A phenylalanine, one helical turn from an isoleucine, marks the binding site on this target, a putative zinc ribbon domain-containing protein from bacteria. The binder is a nanobody, whose three variable loops, CDR1 to CDR3, sit on a supporting framework. All structures and outcomes here are model predictions, and experiments might show otherwise.

Target sequence: MDFQPPKGPFCQSCAMPLEKAEDAGTNADGCGSQEYCRFCFQGGAFTDPIISMEQMIARVSGIMVARLGMPEGQAGQIARTFVPRLKRWRTE

Starting nanobody: EVQLVESGGGVVQPGGSLRLSCAASGSIERPYLMAWYRQAPGKQRELVALILDRGPPASADSVKGRFTISRVNAKDTVYLQMNSLRPEDTALYYCYMVAKVRGRPRQYWGQGTLVTVSS

Computed backbone of the complex, before any changes:
């Protein structure tokens, strides 16, 4: 199977993959979010609405270190590259 | 055992193009992230481009608009298309992967492929 362009199956706040229905966050009406994960988005609102992009970069970096065993410097570099491109964080 | 093998490096004139390939061998359950790094003489290794599983490609600012990472098929081969090459792109280019292998996340580095940009 050839690689296809992303179809929005990952969280646009933290890049968590949205593979199963339970991974998705919830809209105000209770339906599953098409764009955000359960950790970032509940009831139609971000669970941490005042977090800065830099704080999210640190959070994502920490998760990569803890879950994937990635060295801290490498995880931070990776997070700084992709987080600003996510819908929640991009300026456009 | 999973191994990453890069190819496609070589000597090219400024303004030229190269396409690097990285093929993974071995049994991979799921790639979480694949990336290209480079290390120029006397410098630290730096991220060039990355692609998350099911995510969009992203290039580092230093090569944005010139280098593009892509992946063919759902798993094991990644490319780096390098356009408008400059002498400062001269470096050893490494493939990097984080993947689920035998039930756990594991990290792999390739041996590197040399890109030289000079007239």
């Amino acid at each position: 199977m050839d690689f296809q362009p992303p179809k929005g199956p990952f969280c646009q706040s933290c890049a968590m993959p949205l593979e199963k229905a339970e991974d998705a966050g919830t809209n105000a009406d209770g339906c599953g979010s098409q764009e955000y994960c359960r950790f970032c988005f509940q009831g139609g609102a971000f669970t941490d609405p005042i977090i800065s992009m830099e704080q999210m970069i640190a959070r994502v970096s920490g998760i990569m270190v803890a879950r994937l065993g990635m060295p801290e410097g490498q995880a931070g570099q990776i997070a700084r590259t992709f987080v600003p491109r996510l819908k929640r964080w991009r300026t456009e | 055992e999973v191994q990453l093998v890069e190819s496609g490096g070589g000597v090219v004139q400024p303004g030229g193009s190269l396409r690097l390939s990285c093929a993974a061998s071995g049994s991979i359950e799921r790639p979480y992230l694949m990336a290209w790094y480079r290390q120029a003489p006397g410098k630290q290794r730096e991220l060039v481009a990355l692609i998350l599983d099911r995510g969009p490609p992203a290039s580092a600012d230093s090569v944005k608009g010139r280098f593009t990472i892509s992946r063919v098929n759902a798993k094991d081969t990644v490319y780096l298309q390098m356009n408008s090459l400059r002498p400062e792109d001269t470096a050893l280019y490494y493939c990097y992967m984080v993947a689920k292998v035998r039930g756990r996340p594991r990290q792999y580095w390739g041996q590197g492929t040399l890109v030289t940009v000079s007239s």

Numbering runs sequentially along each chain rather than following an antibody scheme. Replacements are always in the binder, and the residues they contact are the target's. Each mutant is made from and compared with the best design so far, called the reference, which changes only where stated.

Q: Tyr32Phe removes the hydroxyl from a CDR1 residue that grazes the target's Leu68. Is this mutant predicted to hold on as well as before?

A: No, it holds on less well. Phe32 has no steady target contact. The hydroxyl may help position the ring, though so light a contact explains little.

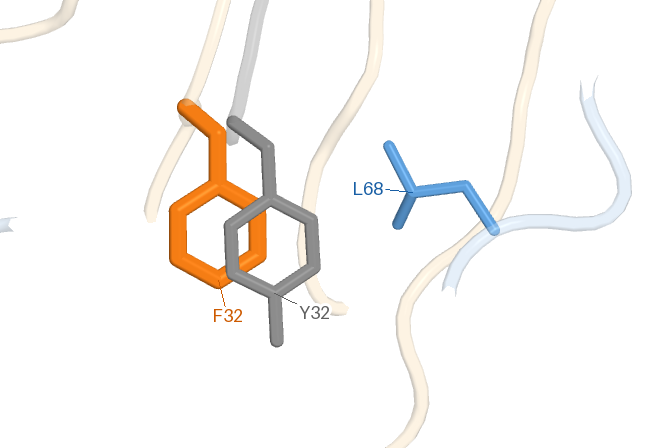
Tyr32Phe beside Leu68, with the old side chain gray, the new one orange and target residues blue. Dashes in these pictures mark polar contacts in a single prediction; a bond that most other predictions lack is treated as absent in the text.

Q: In CDR2, Gly55 brushes Pro6 and Phe10, and Pro57 brushes Arg85; in CDR3, Val98 rests on Leu68. How do Gly55Lys, Pro57Ile and Val98Leu together look for predicted binding?

A: Very poor; binding deteriorates sharply. The model finds no reliable bound arrangement. Altered loop shape or crowding near Leu68 could be responsible, but the replacements cannot be separated.

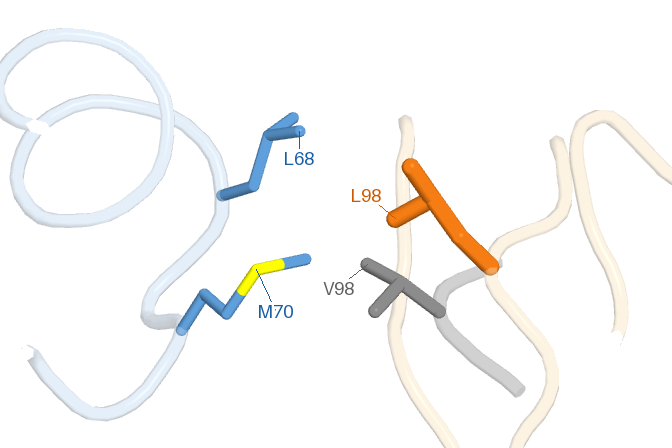
Val98Leu with the target's Leu68 and Met70.

Q: Tyr32Phe comes with Pro56Ser and Pro57Ser in CDR2. Tyr32 skims Leu68, Pro56 lies against Phe10, and Pro57 skims Arg85. Would the model prefer this mutant for engaging the target?

A: No, the reference binds far better, and the mutant's placement is uncertain. Tyr32Phe alone costs less, suggesting that the serines add harm, perhaps by loosening CDR2 and removing a ring from Phe10.

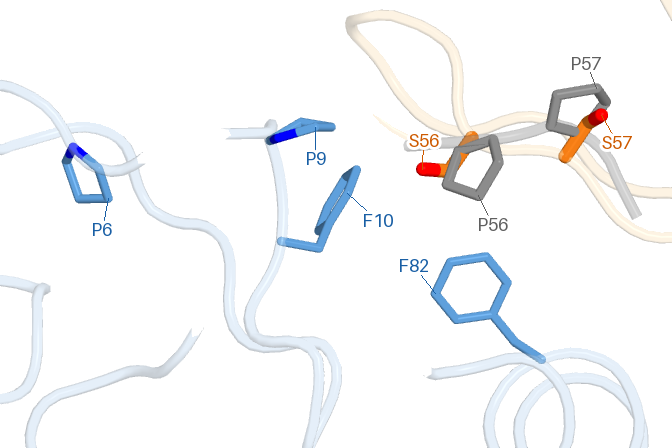
Pro56Ser and Pro57Ser near the target's Pro6, Pro9, Phe10 and Phe82.

Q: Leu33 in CDR1 sits against the target's Ile78. How would you describe the predicted impact of Leu33Gln on binding?

A: Strongly negative, most likely. No dependable complex emerges. Glutamine's amide probably gives up water here without finding a hydrogen-bond partner on the hydrophobic surface.

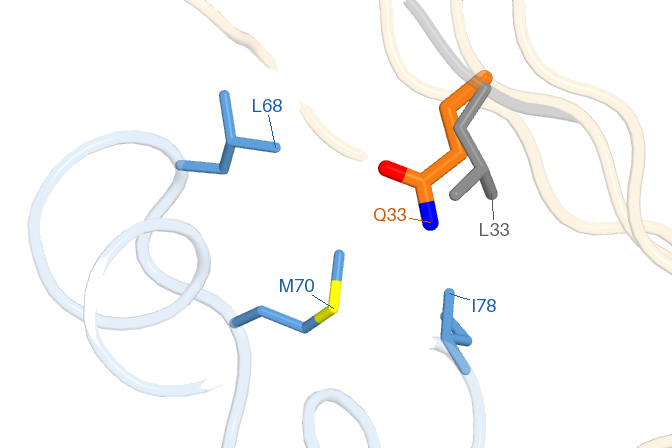
Leu33Gln, overlaid on the reference pose, with the target's Leu68, Met70 and Ile78.

Q: Gly55 lightly meets Pro6 and Phe10. In CDR3, Pro105 leans on Leu68, and Gln107 hydrogen-bonds to the backbone of Leu68 and Gly69. Is the combination of Gly55Glu, Pro105His and Gln107Arg a predicted gain or loss?

A: Seemingly a large loss, with the binder's position unresolved. Disturbing CDR2 and the CDR3 hold around Leu68 at once may be too much, though no single culprit is identifiable.

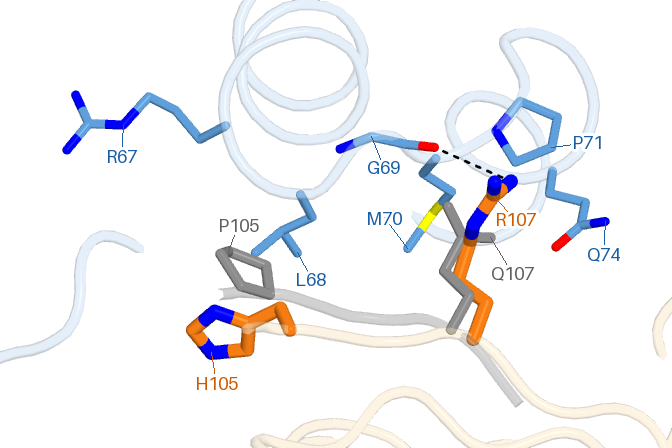
Gln107Arg and Pro105His along the target's Arg67 to Pro71, with Gln74.

Q: Leu50 in CDR2 nestles against the target's Ile78, Thr81 and Phe82. Is the Leu50His mutant expected to keep as firm a hold?

A: No, its hold weakens. His50 touches the same residues, but a flat, polar ring probably suits this greasy patch less well. In the framework, Asp61 gains a salt bridge to Arg85, while Leu47 loses contact with Thr81.

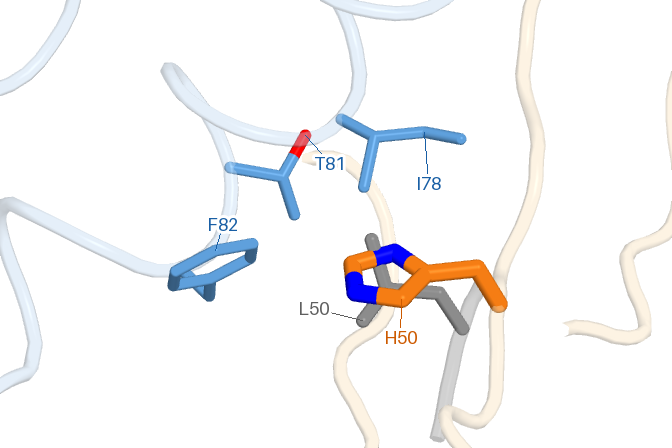
Leu50His against the target's Ile78, Thr81 and Phe82.

Q: Arg54 in CDR2 lies on Pro9, Gly55 grazes Pro6 and Phe10, and Gln107 bonds to the backbone of Leu68 and Gly69. How does modelled binding look with Arg54Gly, Gly55His and Gln107Arg?

A: Poor; binding deteriorates. The binder shifts, and Gly54 makes no steady contact. His55 hydrogen-bonds to Gln12, while Arg107 rests on Gly69 and Met70 without the backbone bonds. The binder's Tyr32 reaches Glu19, and its Leu52 meets Phe10 as Pro56 leaves it. These new contacts apparently fail to repay the losses.

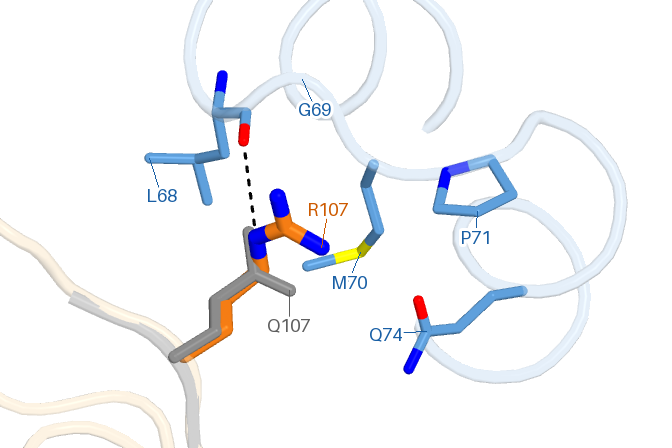
Gln107Arg, with the old binder overlaid on the new pose, near the target's Leu68 to Pro71 and Gln74.

Q: Leu50Arg replaces the leucine facing Ile78, Thr81 and Phe82. Would this mutant be preferred over the reference in the predictions?

A: No, the reference binds much better. The mutant cannot be placed with confidence, plausibly because a long, charged side chain is costly to bury against this largely nonpolar helix face.

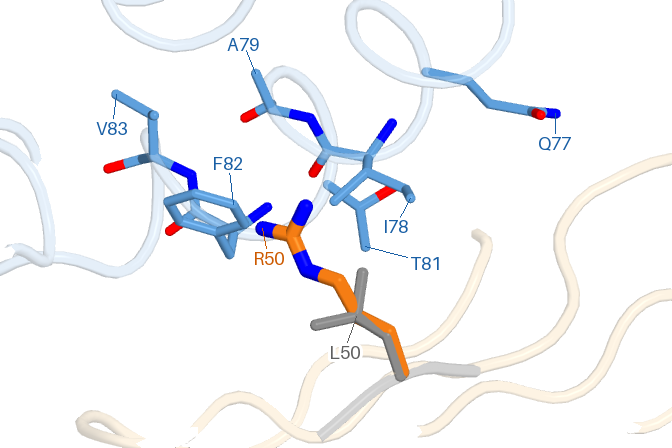
Leu50Arg, overlaid on the reference pose, beside the target's Gln77 to Val83.

Q: Gly55 has only glancing contact with Pro6 and Phe10. What impact on binding is predicted for Gly55Asp?

A: Severely negative, most likely, and no convincing pose remains. Every mutant that replaces this glycine fares worse, though only this one isolates the change. The loop may need glycine's backbone freedom or lack room for a side chain.

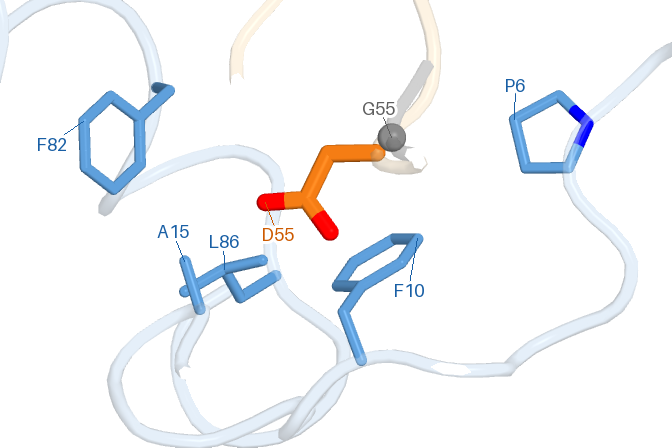
Gly55Asp, overlaid on the reference pose, with the target's Pro6, Phe10, Ala15, Phe82 and Leu86.

Q: Asp53 in CDR2 has no steady contact with the target. Is Asp53Ser a gain or a loss for computed binding?

A: Seemingly a gain, and this mutant becomes the reference. Ser53 makes no steady contact either, but the binder's Asp61 forms a salt bridge with Arg85. That bridge also appears with Leu50His, so it hardly settles the explanation. Removing the charge may help CDR2 indirectly.

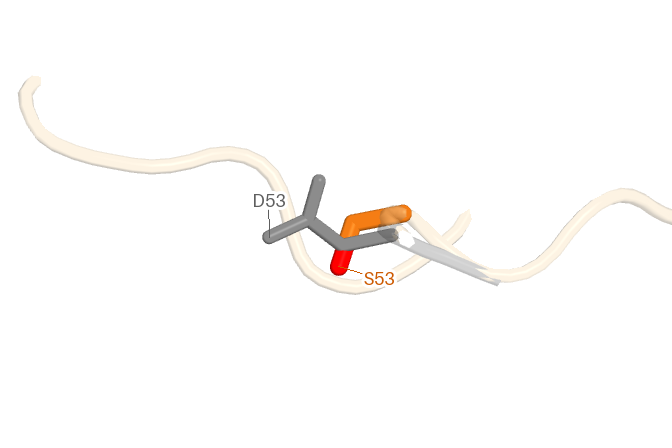
Asp53Ser, with no target residue close enough to be drawn.

Q: Tyr96, at the base of CDR3, presses against the target's Gln74. Does the Tyr96Trp mutant hold on as well in the model?

A: No, less well. Trp96 lies on Met70 and Ile78 instead. The binder's Leu52 gains Phe10, but Tyr32 loses Leu68, Arg54 loses Glu19, and Pro56 loses Phe10. The larger ring seems to unsettle the wider fit.

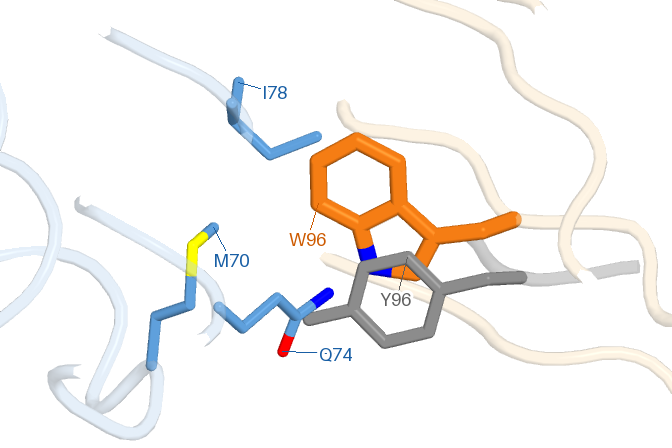
Tyr96Trp among the target's Met70, Gln74 and Ile78.

Q: Leu50Trp puts a large aromatic ring where leucine meets Ile78, Thr81 and Phe82. How does it look for predicted binding?

A: Very poor; binding falls steeply, and the pose becomes unreliable. Tryptophan is probably too bulky. Together with histidine and arginine, it suggests that this position needs both modest size and nonpolar character.

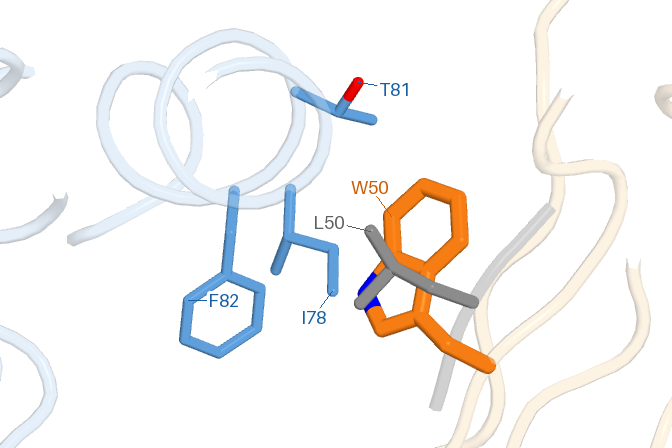
Leu50Trp with the target's Ile78, Thr81 and Phe82.

Q: Arg30 in CDR1 forms a salt bridge with the target's Glu19. Would the model favor Arg30Lys over the reference?

A: No; neither binds appreciably better, so Arg30 stays. Lys30 keeps the salt bridge, suggesting that either positively charged side chain serves.

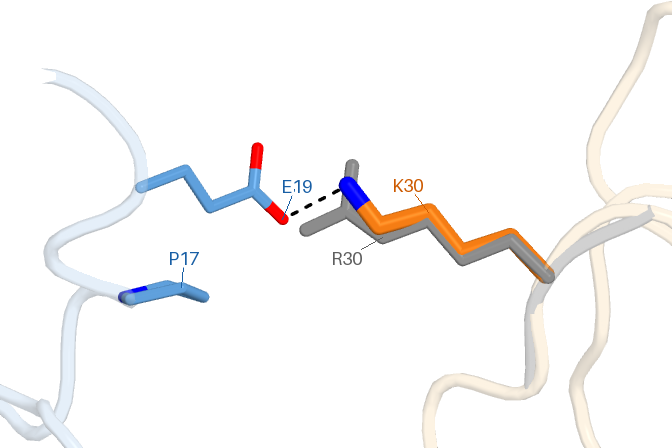
Arg30Lys near the target's Pro17 and Glu19.

Q: Arg30 pairs with Glu19, Pro56 rests on Phe10, and the backbone of Ser59 in CDR2 hydrogen-bonds to Arg85. How would you describe the predicted impact of Arg30Tyr, Pro56Gly and Ser59Pro?

A: Negative, most likely. In a shifted pose, Tyr30 lies on Lys7 and Gly8, bonding to the latter's backbone, while Gly56 has no steady contact and Pro59 only grazes Arg85. The binder's Tyr32 trades Leu68 for Phe10, Pro17 and Glu19; Leu33 loses Ile78, and Arg54 loses Glu19. Each replacement removes an interaction, so the cost may be shared.

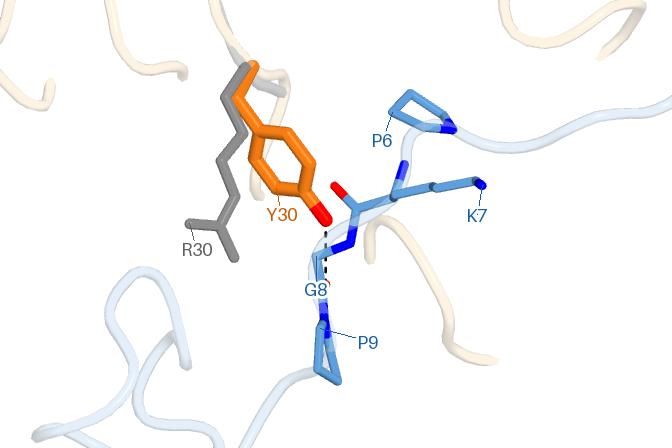
Arg30Tyr, with the old binder overlaid on the new pose, beside the target's Pro6 to Pro9.

Q: Ala58 in CDR2 skims Thr81 and Arg85, Ser59 bonds to Arg85 through its backbone, and Val98 sits on Leu68 and Met70. Do Ala58Arg, Ser59Gly and Val98Arg add up to a predicted gain or loss?

A: Seemingly a heavy loss, with no trustworthy complex. Arg58 could repel the target's Arg85, and Arg98 would bring charge to a nonpolar patch, but neither is tested alone.

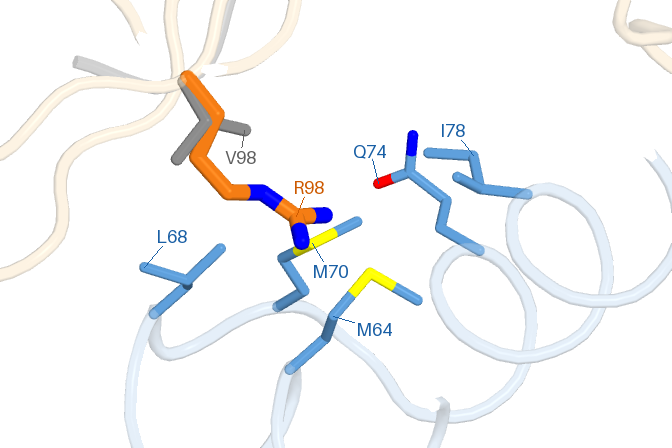
Val98Arg, overlaid on the reference pose, with the target's Met64, Leu68, Met70, Gln74 and Ile78.

Q: Pro57 and CDR3's Lys100 have no steady target contact in the reference, while Gln107 bonds to the Gly69 backbone and touches Met70. With Pro57Ala, Lys100Arg and Gln107Asn, is the mutant predicted to hold on as well?

A: Yes, and even better, so all three replacements enter the reference. Ala57 and Arg100 have no steady contact, and the shorter Asn107 keeps the Gly69 bond without touching Met70. The binder's Arg54 gains Pro17, Pro56 gains Phe82, and Ala58 settles on Thr81. CDR2 may seat more snugly, but the credit cannot be assigned to one replacement.

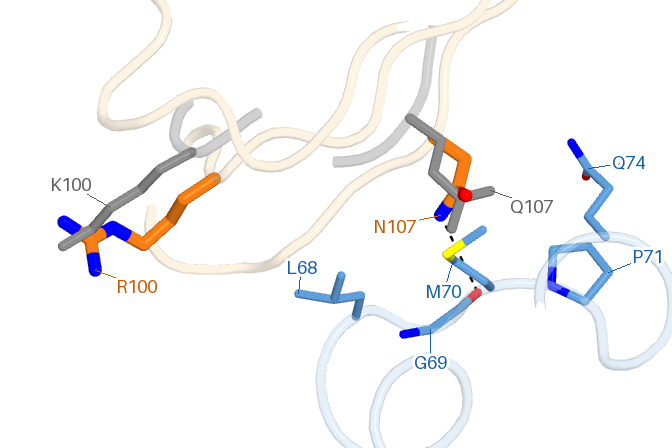
Gln107Asn and Lys100Arg, with the target's Leu68 to Pro71 and Gln74.

Q: Leu52 in CDR2 lies against the target's Phe82. How does Leu52Arg look for modelled binding?

A: Very poor; binding deteriorates greatly, and the model cannot settle on a pose. The likely problem is burying a charge among hydrophobic side chains.

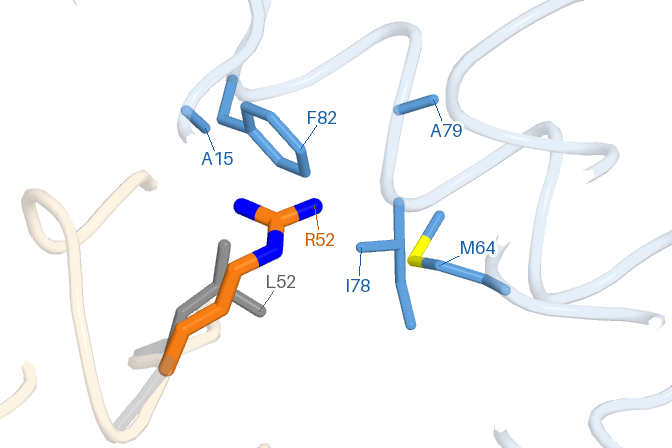
Leu52Arg, overlaid on the reference pose, with the target's Ala15, Met64, Ile78, Ala79 and Phe82.

Q: Leu52Phe changes the same leucine beside Phe82. Would this mutant be preferred for engaging the target?

A: Yes, it is predicted to bind better and becomes the reference. Phe52 reaches Met64 and Ile78 as well as Phe82, while the binder's Leu33 moves from Ile78 to Met70. The ring probably fills a hydrophobic hollow that leucine only partly occupies.

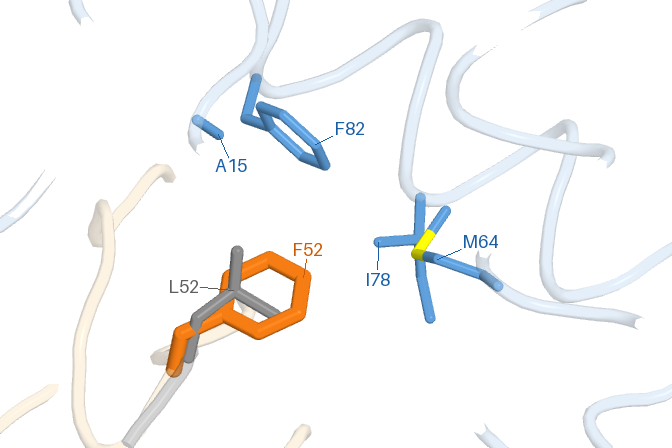
Leu52Phe among the target's Ala15, Met64, Ile78 and Phe82.

Q: Tyr32 and Pro105 both rest on Leu68, and Phe52 meets Met64, Ile78 and Phe82. What is the expected impact of Tyr32Ile, Phe52Met and Pro105Lys on binding?

A: Strongly negative, most likely, leaving the pose in doubt. Three rings leave hydrophobic contacts at once, which plausibly weakens the packing, though their separate shares are unknown.

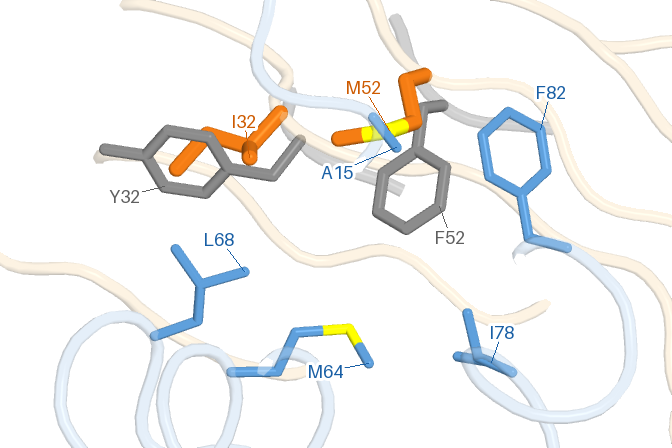
Phe52Met and Tyr32Ile with the target's Ala15, Met64, Leu68, Ile78 and Phe82.

The best design overall carries Leu52Phe, Asp53Ser, Pro57Ala, Lys100Arg and Gln107Asn. It is predicted to bind far better than the starting nanobody, with a confidently modelled interface.

Final nanobody: EVQLVESGGGVVQPGGSLRLSCAASGSIERPYLMAWYRQAPGKQRELVALIFSRGPAASADSVKGRFTISRVNAKDTVYLQMNSLRPEDTALYYCYMVARVRGRPRNYWGQGTLVTVSS

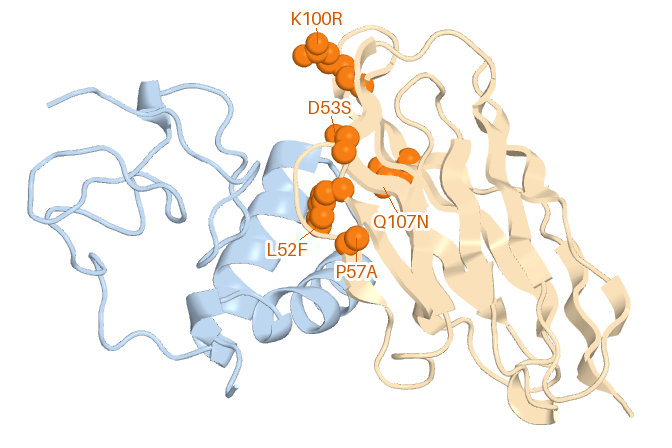
The whole final complex, with the target pale blue, the binder pale orange and side chains that differ from the start as orange spheres.

For this target, the predictions favor closely fitted nonpolar side chains over Met64, Leu68, Met70, Ile78, Thr81 and Phe82. On the binder, that means leucine at 33 and 50 and phenylalanine at 52. Leu47, Pro56, Ala58, Val98 and Pro105 extend the packing, although none is tested alone. Tyrosine is favored over phenylalanine at 32, beside Leu68, and over tryptophan at 96, beside Gln74.

Around that core, the favored designs offer polar partners: arginine or lysine at 30, along with Arg54, for the target's Glu19; Asp61 and the Ser59 backbone for Arg85; Tyr37 for Gln74; and an amide at 107 for the Gly69 backbone. Away from steady contact, serine is preferred to aspartate at 53, and glycine is best kept at 55.

The predictions argue against glutamine at 33, arginine at 50 or 52, and histidine or tryptophan at 50. Added bulk is favored where there seems to be room for it, at 52, while polar or charged groups are best kept off the hydrophobic core.